# Designing a minibinder against a Clostridium DUF370 protein

Our target is a DUF370 domain-containing protein from Clostridium.

Target sequence: MNKLINVGYENTVNMEKVISITNAKSSPTRRMIQRAKEKDLLVDATEGKKTVTAIVMESGHVILSAVRIETLKKRIG

Starting binder: DDDDDDDDAAAERAFAFMTSLVRELRRRLKRGKHTLRLPRLPPKGSPEAEVLEMLKSSAAFLGLKRFEIRPLPGGAYTVRAELPPR

Here is the predicted structure of the unmutated complex.
Amino acid sequence: MNKLINVGYENTVNMEKVISITNAKSSPTRRMIQRAKEKDLLVDATEGKKTVTAIVMESGHVILSAVRIETLKKRIG
Amino acid sequence: DDDDDDDDAAAERAFAFMTSLVRELRRRLKRGKHTLRLPRLPPKGSPEAEVLEMLKSSAAFLGLKRFEIRPLPGGAYTVRAELPPR
Repeated sequence: MNKLINVGYENTVNMEKVISITNAKSSPTRRMIQRAKEKDLLVDATEGKKTVTAIVMESGHVILSAVRIETLKKRIG
Repeated sequence: DDDDDDDDAAAERAFAFMTSLVRELRRRLKRGKHTLRLPRLPPKGSPEAEVLEMLKSSAAFLGLKRFEIRPLPGGAYTVRAELPPR
């Protein structure tokens, strides 16, 4: 497994610190996004495009990505 | 009950549960163990149960080859998961 993967544009994440990569529309994912937003831990890596994926980090940060989960899976290996 | 604090508490519970579960799974998988036994299956509708469903539906995209939940007698459960090689 690659330790760093690209999640859109120039944004990379350390897979060792990732808790989950999920569809942004699911109910528990929406909770995590709202929590991160309220705690100033939300990172928008979409560059204004539609959010399709949310990446939850051990730190509590949530990274929003416009990259489809299937594509990210290929990048993980 | 019209206070959003209940949703905030649910989000905190979900995050704490997810973090603890994933950390423990990773620790066991690093030691070559594929199964984690936990003492209490979360009640349906709880924030913890929502996390389990989320992980089950997305496990393949996390690089987990497997994510299975099996209830046990007495309220315990097992989670079986595999990580890809380093």

Every structure and every effect on binding here is computed, and none is measured.

## The binder's tail and the contacts around target Arg31 and Arg35

We begin with R86F, whose predicted affinity about equals that of the parent sequence, meaning our best design so far. Arg86, the binder's last residue, has no lasting contact with the target, and phenylalanine there only grazes target Met1. A hydrophobic ring probably gains little with so little surface to cover. We keep arginine.

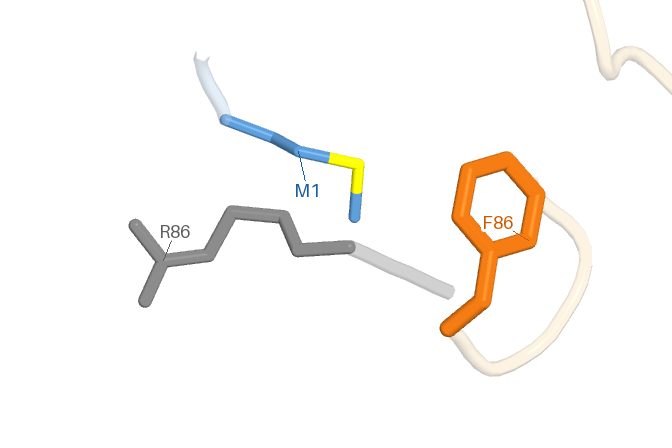
R86F beside target Met1, with the old side chain in gray, the new one in orange and the target in blue. These views use one predicted model apiece and draw its polar contacts as dashes; the text goes by what most predictions agree on, which may be fewer bonds.

Next comes E50F, in the binder's second helix, and the prediction labels it affinity-reducing. Glu50 rests against target Pro28 and forms a salt bridge with target Arg31. With phenylalanine, the complex cannot be modelled reliably, so we have no new contacts to inspect. Losing the charge pair is a plausible cause, and glutamate stays.

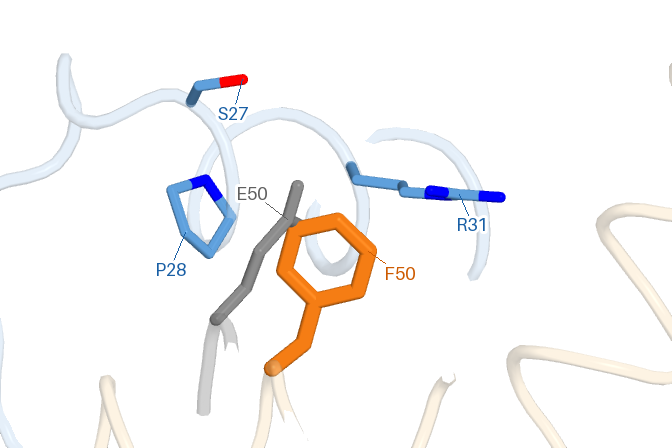
E50F with target Ser27, Pro28 and Arg31.

In silico, F15Y should not appreciably alter affinity for the target. Phe15, in the binder's first helix, lies against target Met32, Arg35, Val56 and Gly60. Tyrosine still meets Arg35 and Gly60, and it hydrogen bonds to the Gly60 backbone, but it gives up Met32 and Val56. The polar gain may simply cancel the lost packing. We stay with phenylalanine.

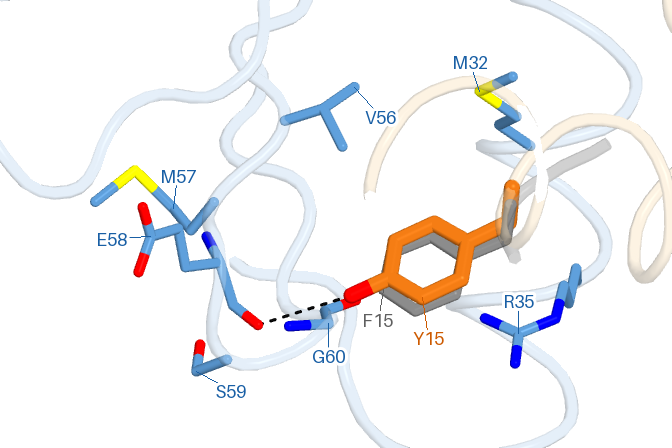
F15Y among target Met32, Arg35 and the stretch from Val56 to Gly60.

So, the A11M candidate versus the parent sequence: they are predicted to bind about the same. Ala11, a turn earlier in that helix, touches target Arg31 and Arg35, while methionine touches Arg31 and Met32. Binder Arg26 and Ser58 pick up hydrogen bonds, but binder Met18 loses target Val56. The contacts seem to be reshuffled without net benefit, and we leave the edit behind.

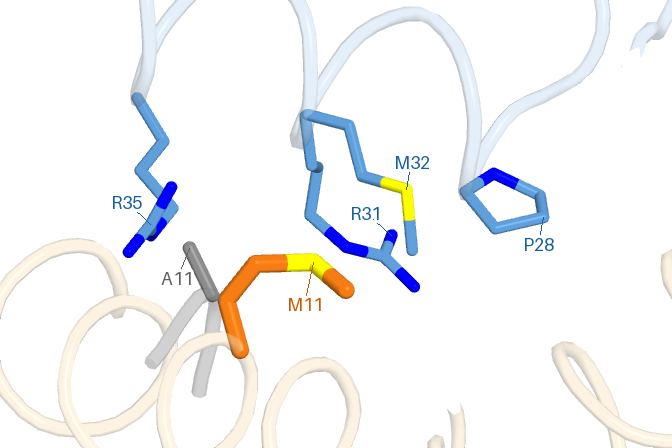
A11M with target Pro28, Arg31, Met32 and Arg35.

When P85R is introduced into the parent sequence, predicted binding is left essentially unchanged. We are back in the binder's tail, where neither proline nor arginine holds on to the target. A contact appears elsewhere, between binder Leu62 and target Ile19, with no evident payoff. The starting design is still our parent sequence.

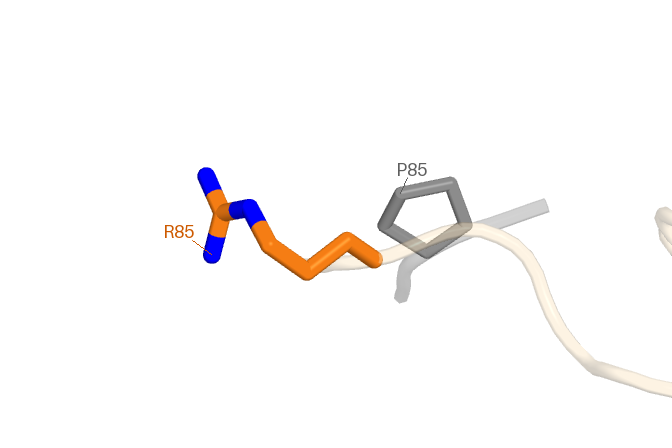
P85R, with no target residue near enough to draw.

## The binder's helices opposite target Ile19 and Pro28

T19V, when placed in the parent sequence, favorably shifts predicted binding. The binder's Thr19, in the first helix, sits against the target's Ile19. Valine swaps the hydroxyl for a methyl group, and it only brushes target Ile19 and Glu58, so closer local packing is not the explanation.

Elsewhere, binder Arg26 and Ser58 gain hydrogen bonds to the backbones of target Glu16 and Ile21, respectively, and binder Phe61 reaches target Ile76. Those same hydrogen bonds appear with A11M to no advantage, so part of the benefit may come from removing a polar group beside a hydrophobic one. We carry T19V forward.

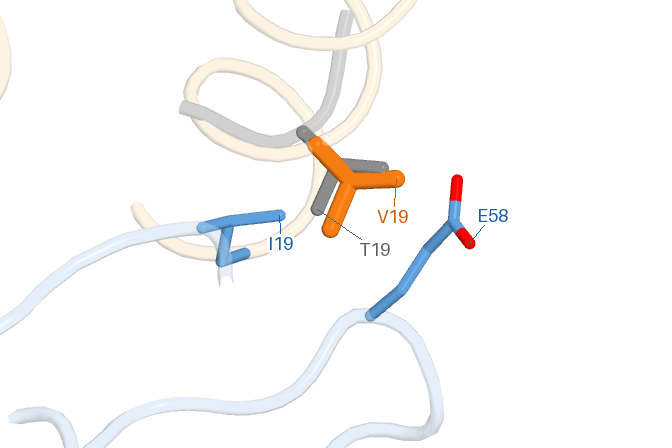
T19V facing target Ile19 and Glu58.

Now take E50K. The predicted affinity it confers trails that of the parent sequence. Lysine still leans on target Pro28, but where glutamate pairs with target Arg31, we now have positive charge next to positive charge. Trading attraction for repulsion is the likely cost, and we drop the edit.

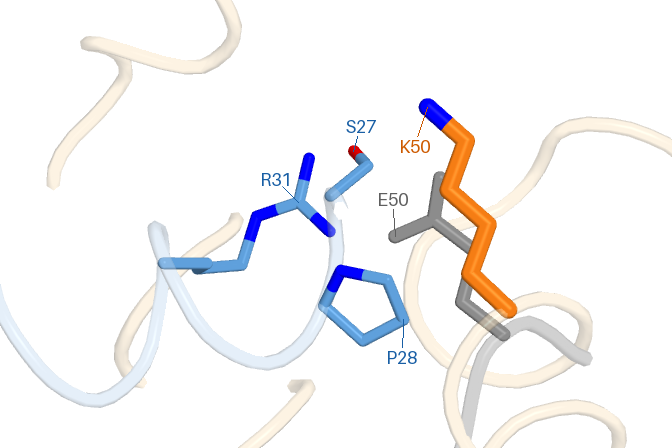
E50K with target Ser27, Pro28 and Arg31.

What about E50D? The computed verdict is affinity-enhancing. Aspartate preserves both the contact with target Pro28 and the salt bridge to target Arg31, so the contacts alone don't explain the gain. Being one methylene shorter, it may give up less freedom of motion on binding. Taken together, the variants at this position suggest a preference for negative charge. Asp50 joins the parent sequence.

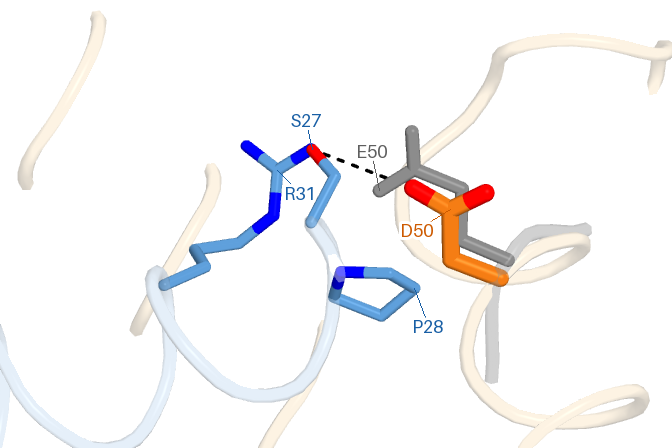
E50D with target Ser27, Pro28 and Arg31.

## Along the binder's second helix

In silico, F61W should lower affinity for the target. Binder Phe61 nestles among target Met15, Ile21, Ile69, Leu72, Lys73 and Ile76, a largely hydrophobic patch. Tryptophan retains only Ile21 and Lys73. Binder Ser58 also loses its hold on target Ser20 and Ile21, and binder Arg26 loses its hydrogen bond to target Glu16. The larger ring probably fits poorly and displaces its neighbors, so we set it aside.

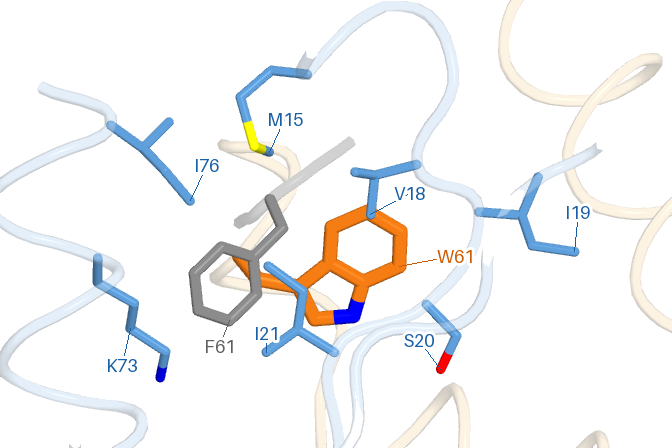
F61W with target Met15, Val18 through Ile21, Lys73 and Ile76.

Now the M54K candidate versus the parent sequence: the candidate is predicted to bind far more weakly. Binder Met54 lies against target Pro28 and Met32, and with lysine no dependable bound structure emerges. Both side chains are long and flexible, but lysine ends in a charge, which would presumably be costly to bury against these nonpolar partners. Methionine stays.

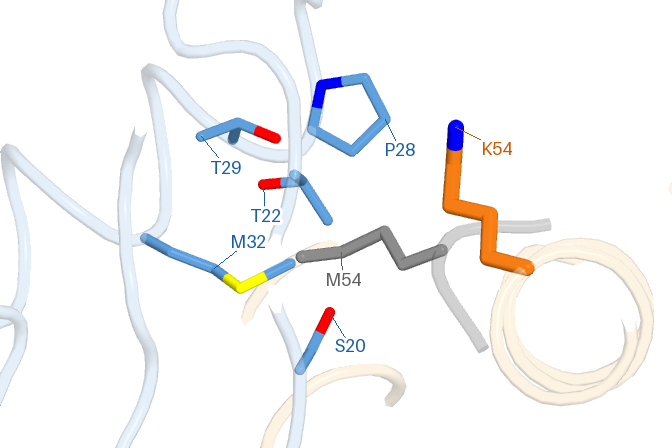
M54K among target Ser20, Thr22, Pro28, Thr29 and Met32.

When F61L is introduced into the parent sequence, predicted binding is improved. Leucine keeps target Ile21, Lys73 and Ile76 while letting go of Met15, Ile69 and Leu72, and next door, binder Leu62 gains target Val18. Notice that touching more residues need not mean a better fit. A smaller hydrophobic side chain may let this part of the helix settle more comfortably than either ring does. We adopt Leu61.

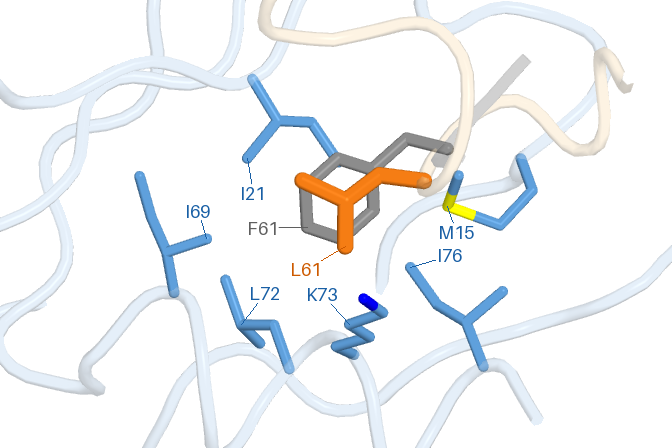
F61L among target Met15, Ile21, Ile69, Leu72, Lys73 and Ile76.

L62G, placed in this new parent sequence, shifts predicted binding very unfavorably. Binder Leu62 covers target Val18 and Ile19, whereas glycine offers only a backbone hydrogen bond to Ile19. Binder Ala60 gains a backbone bond with target Ile21, but binder Leu61 loses its packing there, and binder Ser58 slips off target Ser20. The new bonds apparently cannot replace the hydrophobic contact, and glycine may also loosen the helix. We keep leucine.

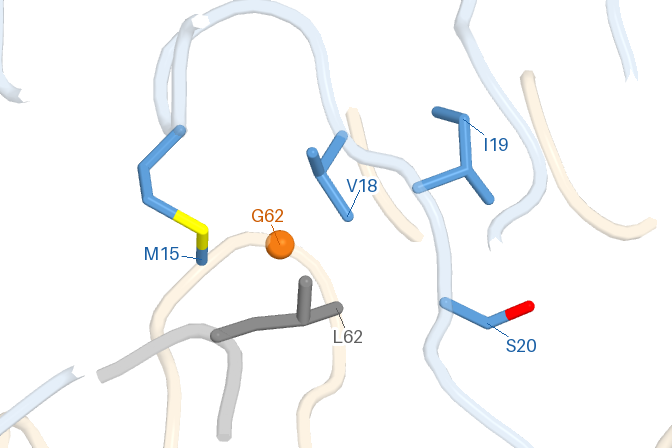
L62G with target Met15, Val18, Ile19 and Ser20.

## Around target Ile19, Met32 and Glu58

Our next candidate combines V22K and L61V, and its predicted affinity falls far below that of the parent sequence. Val22, in the binder's first helix, rests on target Ile19. Lysine keeps that contact, adding a salt bridge to target Glu58 and hydrogen bonds to the backbones of target Glu16 and Val18. However, binder Arg26 loses its bonds to the backbones of target Met15 and Val18. Meanwhile, binder Val61 keeps target Ile21 and Lys73 but misses Ile76.

Lysine may be competing with Arg26, valine may be too short, or both. We cannot divide the blame, and neither edit is kept.

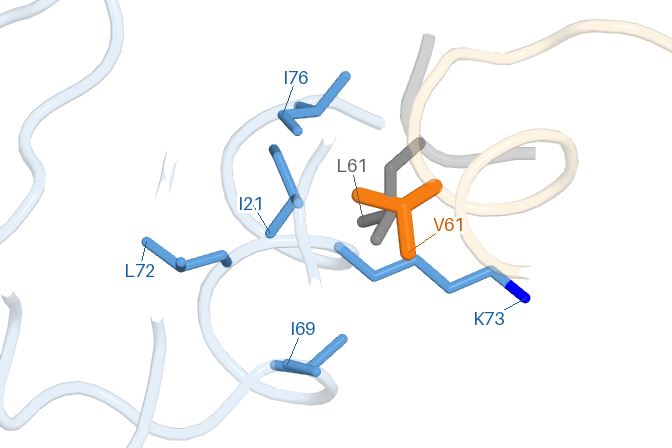
L61V with target Ile21, Ile69, Leu72, Lys73 and Ile76.

For F15R, the prediction reads strongly affinity-reducing. In the current parent sequence, Phe15 contacts target Arg35, Val56 and Gly60, and arginine holds only Gly60. Binder Ala11 comes away from target Arg31 and Arg35, and binder Glu12 loses its salt bridge to Arg35, which now meets binder Pro47 and Asp50. Since tyrosine is tolerated here, the likely trouble is exchanging an aromatic ring for a positive charge beside a target arginine. Phe15 stays.

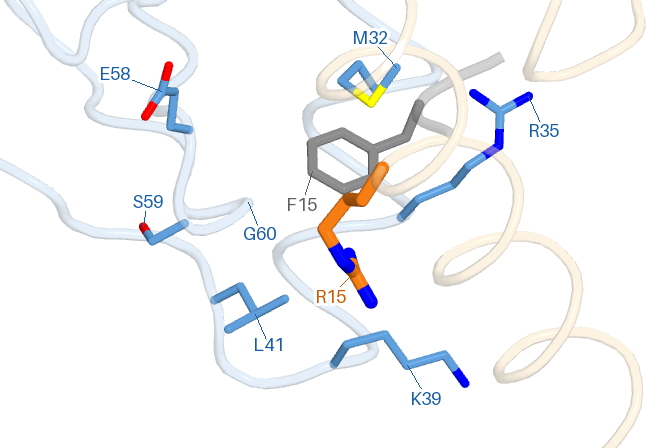
F15R with target Met32, Arg35, Lys39, Leu41 and Glu58 through Gly60.

In silico, L55F should raise affinity for the target. Yet leucine and phenylalanine alike, at this position in the binder's second helix, only skim target Ile19. The changes lie elsewhere: binder Met54 gains target Ser20, Thr22 and Thr29, while binder Met18 loses target Met32 and Val56, and binder Arg26 loses its bond to target Met15. The effect may be indirect, with the larger ring nudging Met54 into a better position. We carry Phe55 forward.

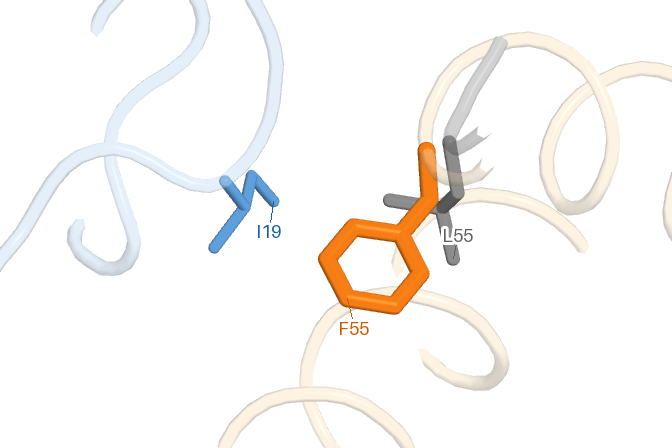
L55F near target Ile19.

So, V22K together with R26L versus the parent sequence: the candidate is expected to bind more weakly. Binder Arg26, in the first helix, hydrogen bonds to the backbones of target Glu16 and Val18 and pairs with target Glu58. Leucine there makes no sustained contact. Binder Lys22 takes over those polar partners, but without the packing that Val22 provides on target Ile19. Binder Phe15 and Arg23 also lose packing, on target Met32 and Glu58 respectively.

It seems preferable to have valine supply the hydrophobic contact and arginine the polar ones, though neither edit is tested alone. We discard both.

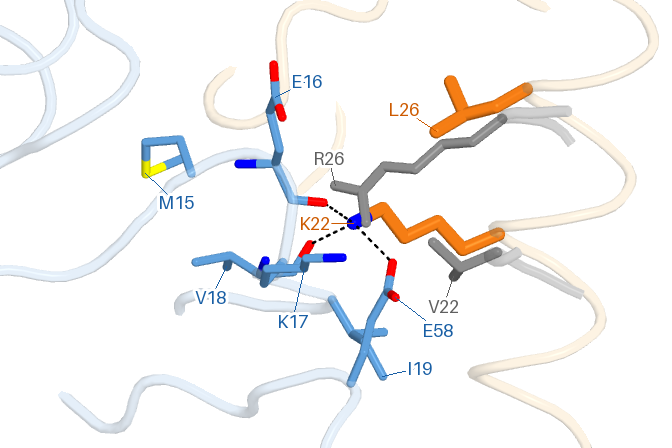
V22K and R26L with target Met15 through Ile19, and Glu58.

When V51A and Y77F are introduced together into the parent sequence, predicted binding is improved. Val51, in the binder's second helix, presses on target Met32, which alanine scarcely reaches. Position 77, in the binder's third strand, has no stable target contact as either tyrosine or phenylalanine. The new contacts come from the first helix, where Phe15, Met18 and Val19 gain target Ile19, Met32 and Glu58, respectively. Alanine may make room for that helix, or Phe77 may adjust the binder's own fold. We cannot separate the two, and we keep both.

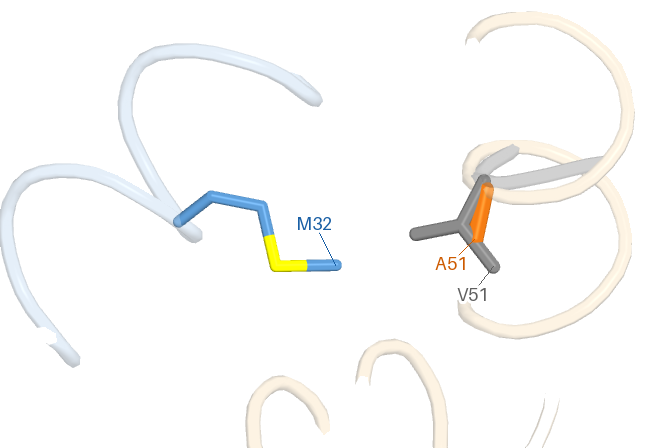
V51A beside target Met32.

## The interface as a whole

The best design overall carries T19V, E50D, V51A, L55F, F61L and Y77F. It is predicted to bind far better than the starting design, and its interface is modelled with confidence.

Final binder: DDDDDDDDAAAERAFAFMVSLVRELRRRLKRGKHTLRLPRLPPKGSPEADALEMFKSSAALLGLKRFEIRPLPGGAFTVRAELPPR

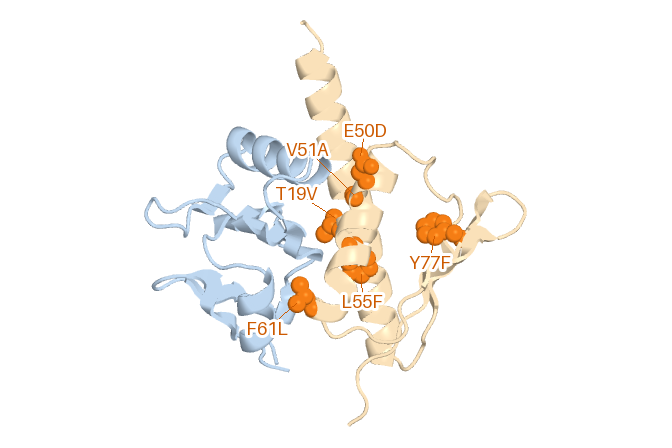
The final complex, with the target in pale blue, the binder in pale orange and the side chains that differ from the start as orange spheres.

What, then, does this target want from a binder? The predictions favor a hydrophobic face built from two helices. On the first, they favor an aromatic ring at position 15, against target Met32, Arg35 and Val56, with nonpolar Met18, Val19 and Val22 gathered around target Ile19. On the second, they favor methionine at 54 against target Pro28 and Met32, leucine at 61 against target Ile21 and Ile76, and leucine at 62 over target Val18 and Ile19. Phenylalanine at 55, and the pairing of Ala51 with Phe77, appear to help indirectly.

Around that face, the predictions favor complementary charges, most clearly an acid at binder position 50, preferably aspartate, opposite target Arg31. The final model also pairs binder Glu12 with target Arg35 and Lys39, and binder Arg23 and Arg26 with target Glu58, while Arg26 and binder Ser58 hydrogen bond to the target's backbone.

As for what to avoid in the binder, the predictions disfavor positive charge at 15, 50 or 54, phenylalanine at 50, tryptophan at 61, glycine at 62, and both combinations that put lysine at 22. The edits to the tail make little computed difference. Above all, the predictions favor keeping well-fitted hydrophobic packing over trading it for new hydrogen bonds.